Changing a minibinder against a ginger pectinesterase inhibitor-like protein

The target is a pectinesterase inhibitor-like protein from Zingiber officinale, or possibly one domain of it.

Target sequence: MTRYTAHPLLLLLLLLSAAPDHSSAAVSDSLKDACAKFVYPDFCLKALGDDPRSATADFHGLALISLDLSVASANAISSGYAQQRREPSLDAAAKNSLDGCLLLYQNNFPLLDYARKFLEGGQPGVGRELLDQAMWAPVKCDGGIKDGDKANVADLILLARRFMELLDPQ

Starting binder sequence: DETKEFKKEVKDIAEDIVEAKENGGDDDEFDEVEEEIEELEEEYKDKGKFDLLIDNLKQLAKPVRSGKQSAAAMKARIATLEQ

The two are predicted to dock like this:
Amino acid sequence: MTRYTAHPLLLLLLLLSAAPDHSSAAVSDSLKDACAKFVYPDFCLKALGDDPRSATADFHGLALISLDLSVASANAISSGYAQQRREPSLDAAAKNSLDGCLLLYQNNFPLLDYARKFLEGGQPGVGRELLDQAMWAPVKCDGGIKDGDKANVADLILLARRFMELLDPQ
Amino acid sequence: DETKEFKKEVKDIAEDIVEAKENGGDDDEFDEVEEEIEELEEEYKDKGKFDLLIDNLKQLAKPVRSGKQSAAAMKARIATLEQ
Repeated sequence: MTRYTAHPLLLLLLLLSAAPDHSSAAVSDSLKDACAKFVYPDFCLKALGDDPRSATADFHGLALISLDLSVASANAISSGYAQQRREPSLDAAAKNSLDGCLLLYQNNFPLLDYARKFLEGGQPGVGRELLDQAMWAPVKCDGGIKDGDKANVADLILLARRFMELLDPQ
Repeated sequence: DETKEFKKEVKDIAEDIVEAKENGGDDDEFDEVEEEIEELEEEYKDKGKFDLLIDNLKQLAKPVRSGKQSAAAMKARIATLEQ
């Protein structure tokens, strides 16, 4: 039944717009407009759409939510490196790489916390600079290893950075 | 331990970057900071786990010298090294 493809099914969905769209029902027009300002709008909608604060948040609130997600993702990725580091068969190069990435995440994770503090203190420009520093860890450590399309720390940091930029375009 | 000693040396250099910037950005002071970074790199050359953090320090010193990064952001970085 190839005739069901785009037009009749799309028209039926429009006529049944009161029918539940299980994930899209939580996404406000305000969030859609904000996410359109990010280079990956669908990622932004997916990442922020599950947080009930996102429906009414301004750019300041969206930056805070994005920082919360960045912190959680950085913790998950760092824990994954610590687990990998415990493998007994690692050669010296692999050990050094994992130890370097663990050290880099250890130092760059608190930068997300300070970026939040500068955002809350009315200095999103300084907060952005700290996010640029925090990007070092995912860029150097995660860009070469594509293991299962994990929560993307780099894109979450970029999302927070974008909302801070919209608060202070300098 | 070795990691704590390394982080202390990175912190000391980062403080020197901030001091050089706050003293007006004299080329001689920044040249001394670059020499300190080279000494740190040579001291830890065979400790591969520190390479990424040394490289990060090298990449941060240039924007502070050129005015593209604020002293406030570097002071926050210094505070992260105390943890």

All structures and binding outcomes here are computed predictions, and none has been measured.

Step 1. What happens when binder leucine 60 changes to valine in helix 3, and alanine 79 to leucine in helix 4?

Result: Computed binding stays about level, so the starting design remains the incumbent, the best so far. Val60 rests against target Gln133 as the leucine did, and Leu79 keeps the alanine's contact with target Tyr114. Binder Asp55 loses touch with target Trp136.

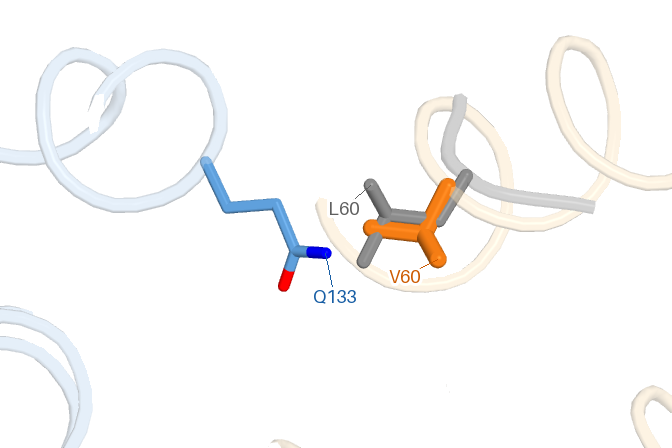
Leucine 60 to valine beside target Gln133, with the old side chain gray, the new one orange and the target blue. Throughout, dashed lines are the polar contacts of just the one model drawn; the text goes by what most predictions agree on, which may be fewer bonds.

Step 2. How does the binder fare on changing alanine 76 to leucine in helix 4?

Result: Computed binding goes down. Ala76 lies against target Tyr114 and Leu130, whereas the leucine variant cannot be placed reliably on the target. The space probably suits a methyl group better than a branched chain.

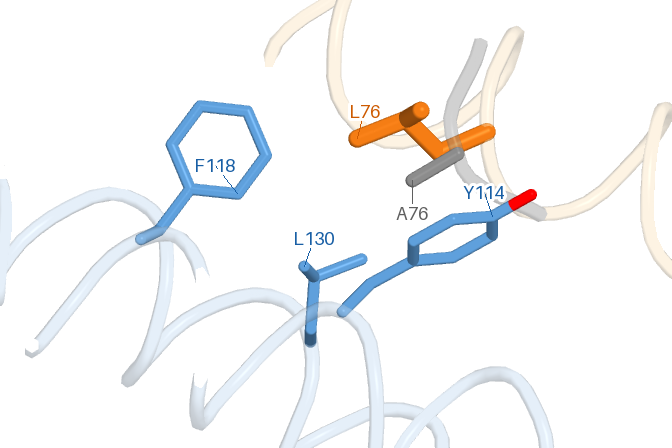
Alanine 76 to leucine, with target Tyr114, Phe118 and Leu130.

Step 3. What about phenylalanine 50 to leucine, in binder helix 3?

Result: The calculation strongly disfavors it. Phe50 sits against target Leu103, and with leucine the binding arrangement becomes uncertain. Both side chains are hydrophobic, so the ring's size or flat shape may matter.

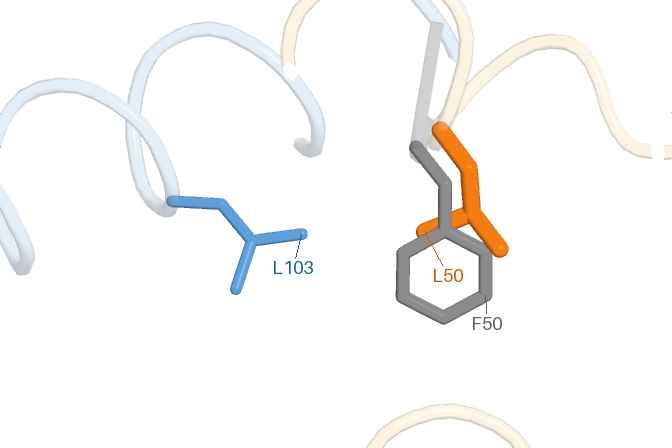
Phenylalanine 50 to leucine, with target Leu103.

Step 4. What follows from changing asparagine 56 to glutamine and glutamine 59 to asparagine, both in binder helix 3?

Result: Computed binding goes up, and both changes enter the incumbent. Each position touches target Trp136 before and after, but Gln56 adds hydrogen bonds to target Asn108 and the backbone of target Gln133. Its extra methylene plausibly brings the amide within reach, although neither change is tested alone.

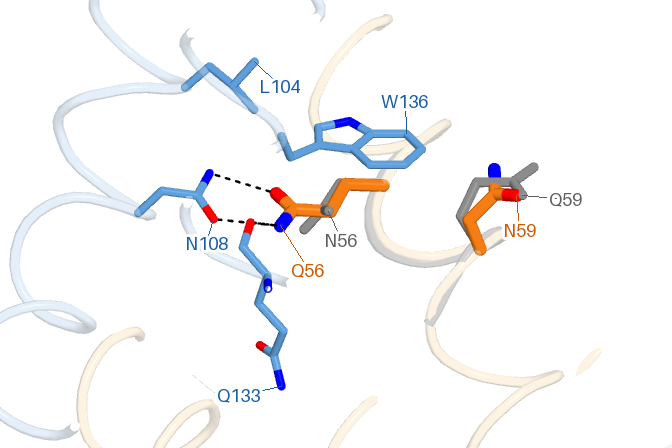
Asparagine 56 to glutamine and glutamine 59 to asparagine, with target Leu104, Asn108, Gln133 and Trp136.

Step 5. What does threonine 80 to alanine do in binder helix 4?

Result: It is favored by the calculation and carried forward. Thr80 meets target Pro110, Leu111 and Tyr114, while alanine keeps only Tyr114. Binder Leu81 gains contact with target Asn107, and binder Arg77 loses its hydrogen bond to that residue's backbone. The helix may settle differently, but these contacts do not clearly explain the gain.

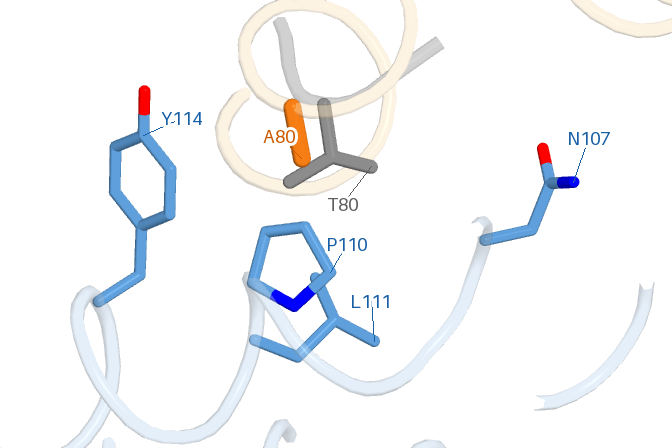
Threonine 80 to alanine, with target Asn107, Pro110, Leu111 and Tyr114.

Step 6. How does leucine 53 to phenylalanine fare in binder helix 3?

Result: Computed binding rises, and this variant becomes the incumbent. Leu53 touches target Leu104 and Asn107, and the ring reaches Leu103 as well, probably covering this hydrophobic patch more fully. Binder Phe6 also meets target Leu103, and hydrogen bonds appear from binder Lys7 to target Asn107 and from the binder Leu52 backbone to target Trp136. Binder Asp55 leaves that tryptophan.

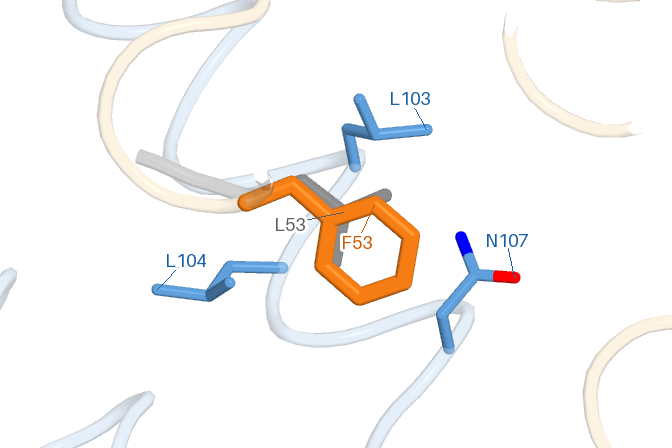
Leucine 53 to phenylalanine, with target Leu103, Leu104 and Asn107.

Step 7. And phenylalanine 53 to arginine, at the same binder position?

Result: Computed binding falls sharply. The ring's packing gives way to a hydrogen bond with the backbone of target Leu103, and the contacts just gained by binder Phe6, Lys7 and Leu52 disappear. New hydrogen bonds elsewhere, to target Gln106 and Asn107, apparently cannot offset putting a charge beside the target's leucines.

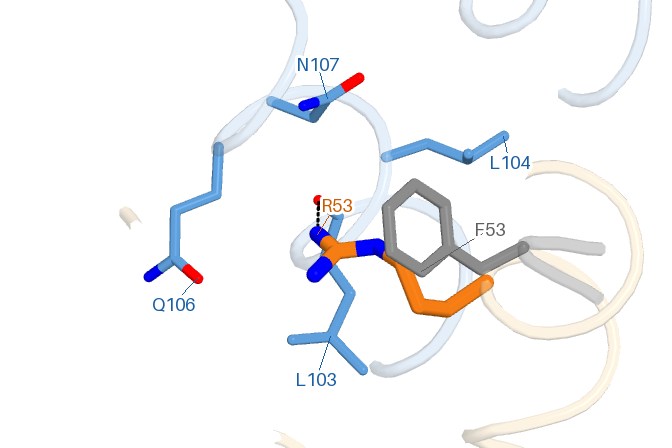
Phenylalanine 53 to arginine, with target Leu103, Leu104, Gln106 and Asn107.

Step 8. What comes of lysine 68 to arginine in a binder loop, together with alanine 73 to glutamate in helix 4?

Result: The pair is heavily disfavored by the calculation. Lys68 only grazes target Glu129, while Ala73 nestles against target Glu129 and Leu130. The variant has no dependable placement. Glutamate could crowd this spot and repel the target's like charge, though the two changes cannot be separated.

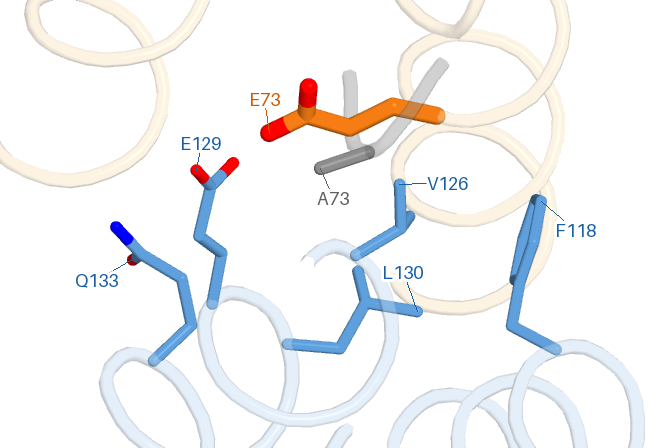
Alanine 73 to glutamate, with target Phe118, Val126, Glu129, Leu130 and Gln133.

Step 9. What is the effect of lysine 7 to arginine in binder helix 1?

Result: Computed binding is essentially unchanged, and lysine stays. Arginine preserves the hydrogen bond to target Asn107 but lacks the lysine's contact with target Leu103, suggesting that either long donor can serve.

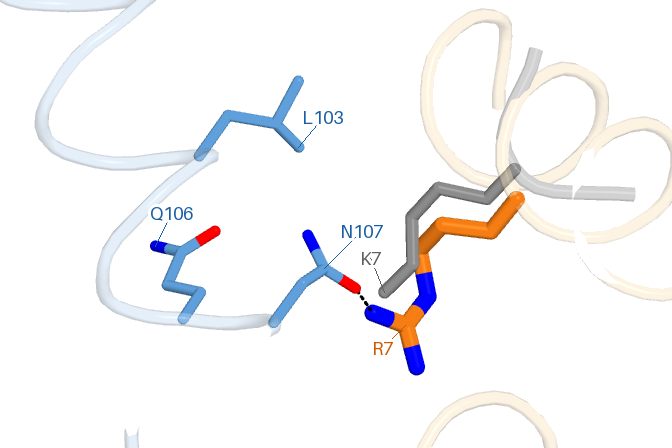
Lysine 7 to arginine, with target Leu103, Gln106 and Asn107.

Step 10. How about phenylalanine 53 to methionine in helix 3, plus glutamine 83 to proline at the binder's end?

Result: The calculation disfavors the combination. Methionine retains target Leu103 and Asn107 but misses Leu104, and proline loses the glutamine's hydrogen bond to target Tyr114. The bond from binder Lys7 to target Asn107 also goes. Either change could be responsible.

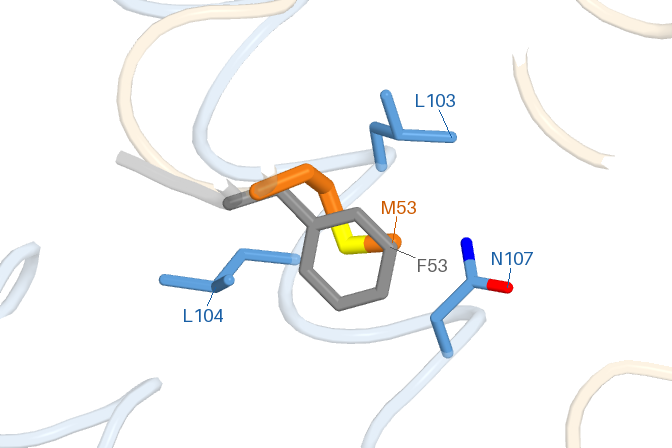
Phenylalanine 53 to methionine, with target Leu103, Leu104 and Asn107.

Step 11. What happens with leucine 81 to phenylalanine in binder helix 4?

Result: Computed binding drops. Either side chain merely brushes target Asn107, but binder Lys7, Leu52 and Gln69 lose hydrogen bonds to target Asn107, Trp136 and Glu129, respectively. The added bulk may shift the binder without offering useful packing.

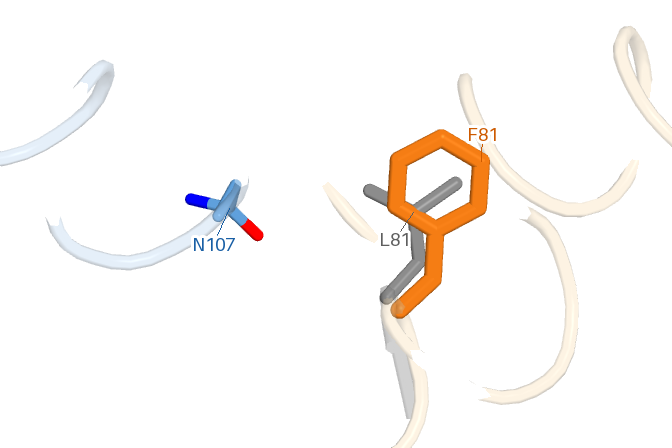
Leucine 81 to phenylalanine, with target Asn107.

Step 12. What do lysine 49 to glutamine and proline 63 to lysine do in binder helix 3?

Result: Computed binding goes up, and the incumbent takes both. Lys49 touches target Asn96 and Asp99, glutamine keeps only Asp99, and position 63 has no consistent target contact in either form. Binder Gln69 and Arg77 lose some packing. The contacts do not explain the gain; removing proline might steady the helix, but that change is not isolated.

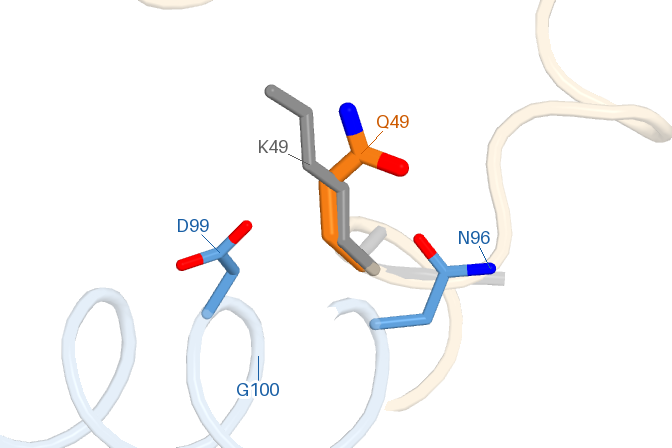
Lysine 49 to glutamine, with target Asn96, Asp99 and Gly100.

Step 13. How does glutamate 41 to lysine fare in binder helix 2?

Result: The calculation shows no clear preference, so glutamate remains. Neither residue steadily engages the target, which probably makes the charge reversal tolerable. Elsewhere, binder Gln69 regains packing against target Gln133.

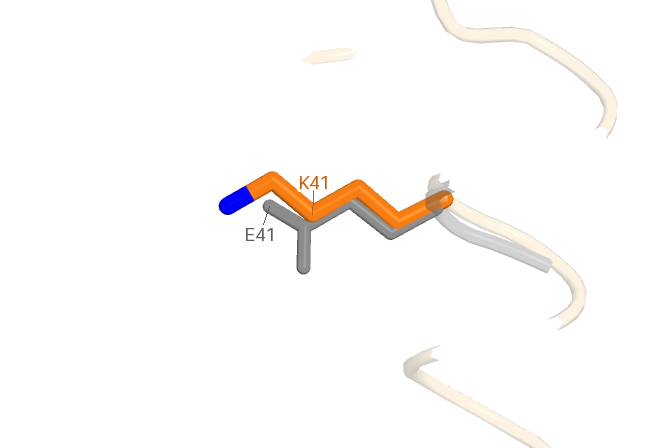
Glutamate 41 to lysine, with no target residue near enough to draw.

Step 14. What about alanine 72 to glutamate in binder helix 4?

Result: Computed binding holds roughly steady, and the incumbent stands. Both residues lean on target Val126, and binder Gln69 again picks up packing with target Gln133. Position 72 may be open enough for the carboxylate to face water.

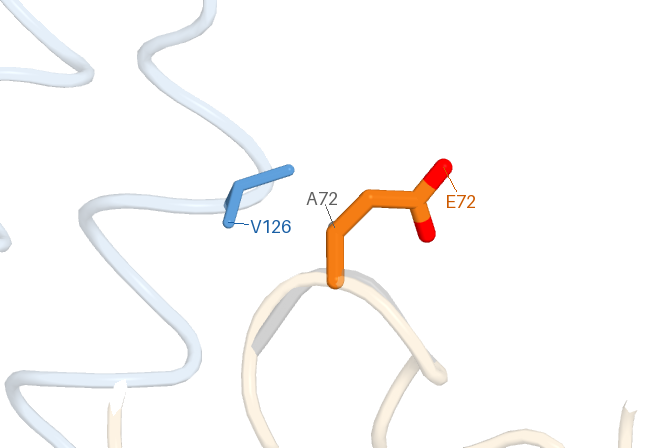
Alanine 72 to glutamate, with target Val126.

Step 15. What follows from leucine 52 to tyrosine in binder helix 3?

Result: Computed binding goes down steeply. Leu52 fits against target Leu104 and Lys140, with its backbone hydrogen bonded to target Trp136. Tyrosine yields no trustworthy arrangement, perhaps because its longer, polar-tipped ring cannot fit there.

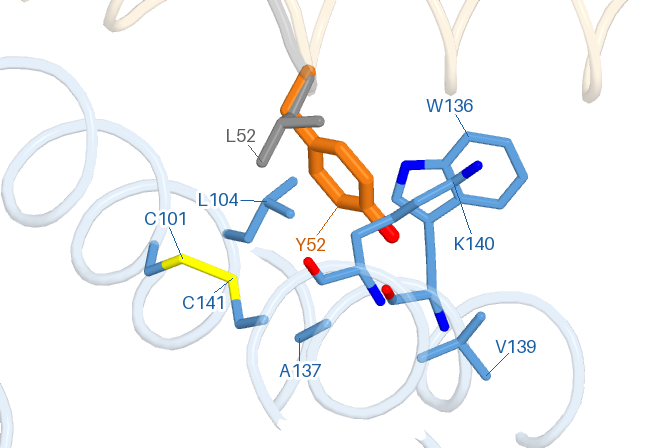
Leucine 52 to tyrosine, laid onto the earlier design's pose, among target residues including Leu104, Trp136 and Lys140.

Step 16. What is the effect of phenylalanine 6 to tryptophan in binder helix 1?

Result: This change is strongly disfavored by the calculation. Phe6 contacts target Leu103, while the variant's position on the target is uncertain. The larger ring may crowd that leucine or the binder residues gathered around it.

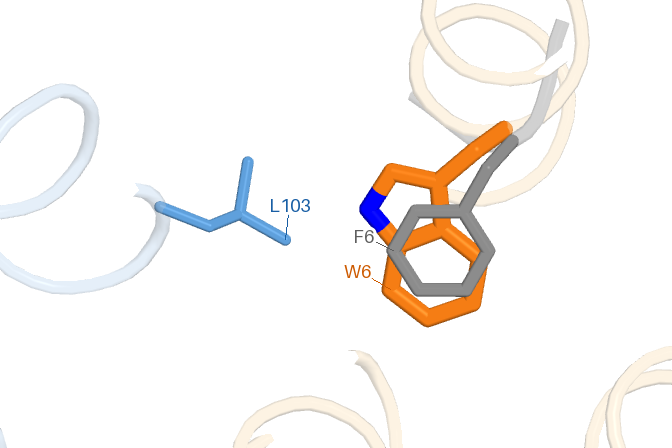
Phenylalanine 6 to tryptophan, laid onto the earlier design's pose, with target Leu103.

Step 17. What comes of arginine 77 to serine and alanine 79 to glycine in binder helix 4?

Result: Computed binding is about the same, and neither is kept. Arg77 hydrogen bonds to target Asn108, Gln133 and the Asn107 backbone, while serine retains only Gln133. Glycine gives up most of the alanine's contact with target Tyr114, and binder Lys7 and Gln69 also lose contacts. New packing may compensate: binder Ala72 reaches target Phe118, and binder Ala80 reaches target Pro110 and Leu111.

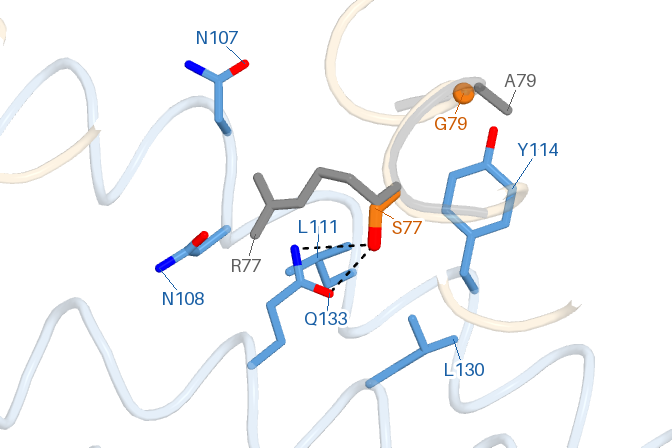
Arginine 77 to serine and alanine 79 to glycine, with target residues including Asn107, Asn108, Tyr114 and Gln133.

The best design overall is the incumbent from step 12, with computed binding far above the start. It carries lysine 49 to glutamine, leucine 53 to phenylalanine, asparagine 56 to glutamine, glutamine 59 to asparagine, proline 63 to lysine and threonine 80 to alanine.

Final binder sequence: DETKEFKKEVKDIAEDIVEAKENGGDDDEFDEVEEEIEELEEEYKDKGQFDLFIDQLKNLAKKVRSGKQSAAAMKARIAALEQ

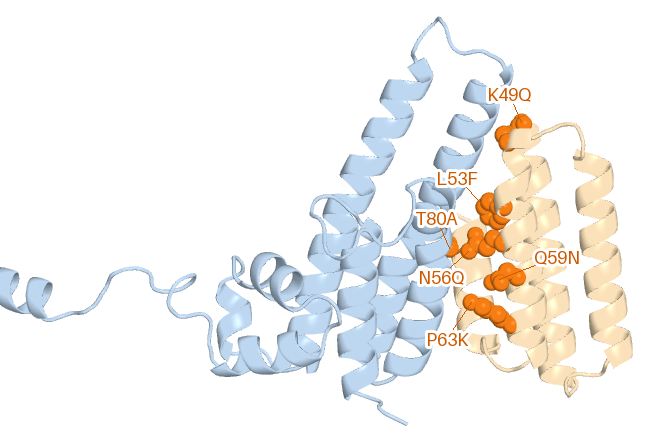
The final complex, with the target pale blue, the binder pale orange and side chains that differ from the start as orange spheres.

What does this target want from a binder? The predictions favor closely fitted hydrophobic side chains over target Leu103 and Leu104: phenylalanine at binder positions 6, 50 and 53, and leucine at 52. Beside target Trp136 they favor binder Gln56 and Asn59 as a pair, with the glutamine hydrogen bonding to target Asn108 and Gln133. Lysine or arginine at binder position 7 supplies a donor for target Asn107. Facing target Tyr114, Glu129 and Leu130, the favored design has small alanines at binder positions 73, 76 and 80. Binder Gln49 and Lys63 are favored together, while positions 41, 60, 72, 77 and 79 tolerate the changes tried.

The predictions argue against extra bulk at binder positions 6, 52, 76 and 81, leucine at 50, arginine at 53 and, on the evidence of a paired change only, glutamate at 73.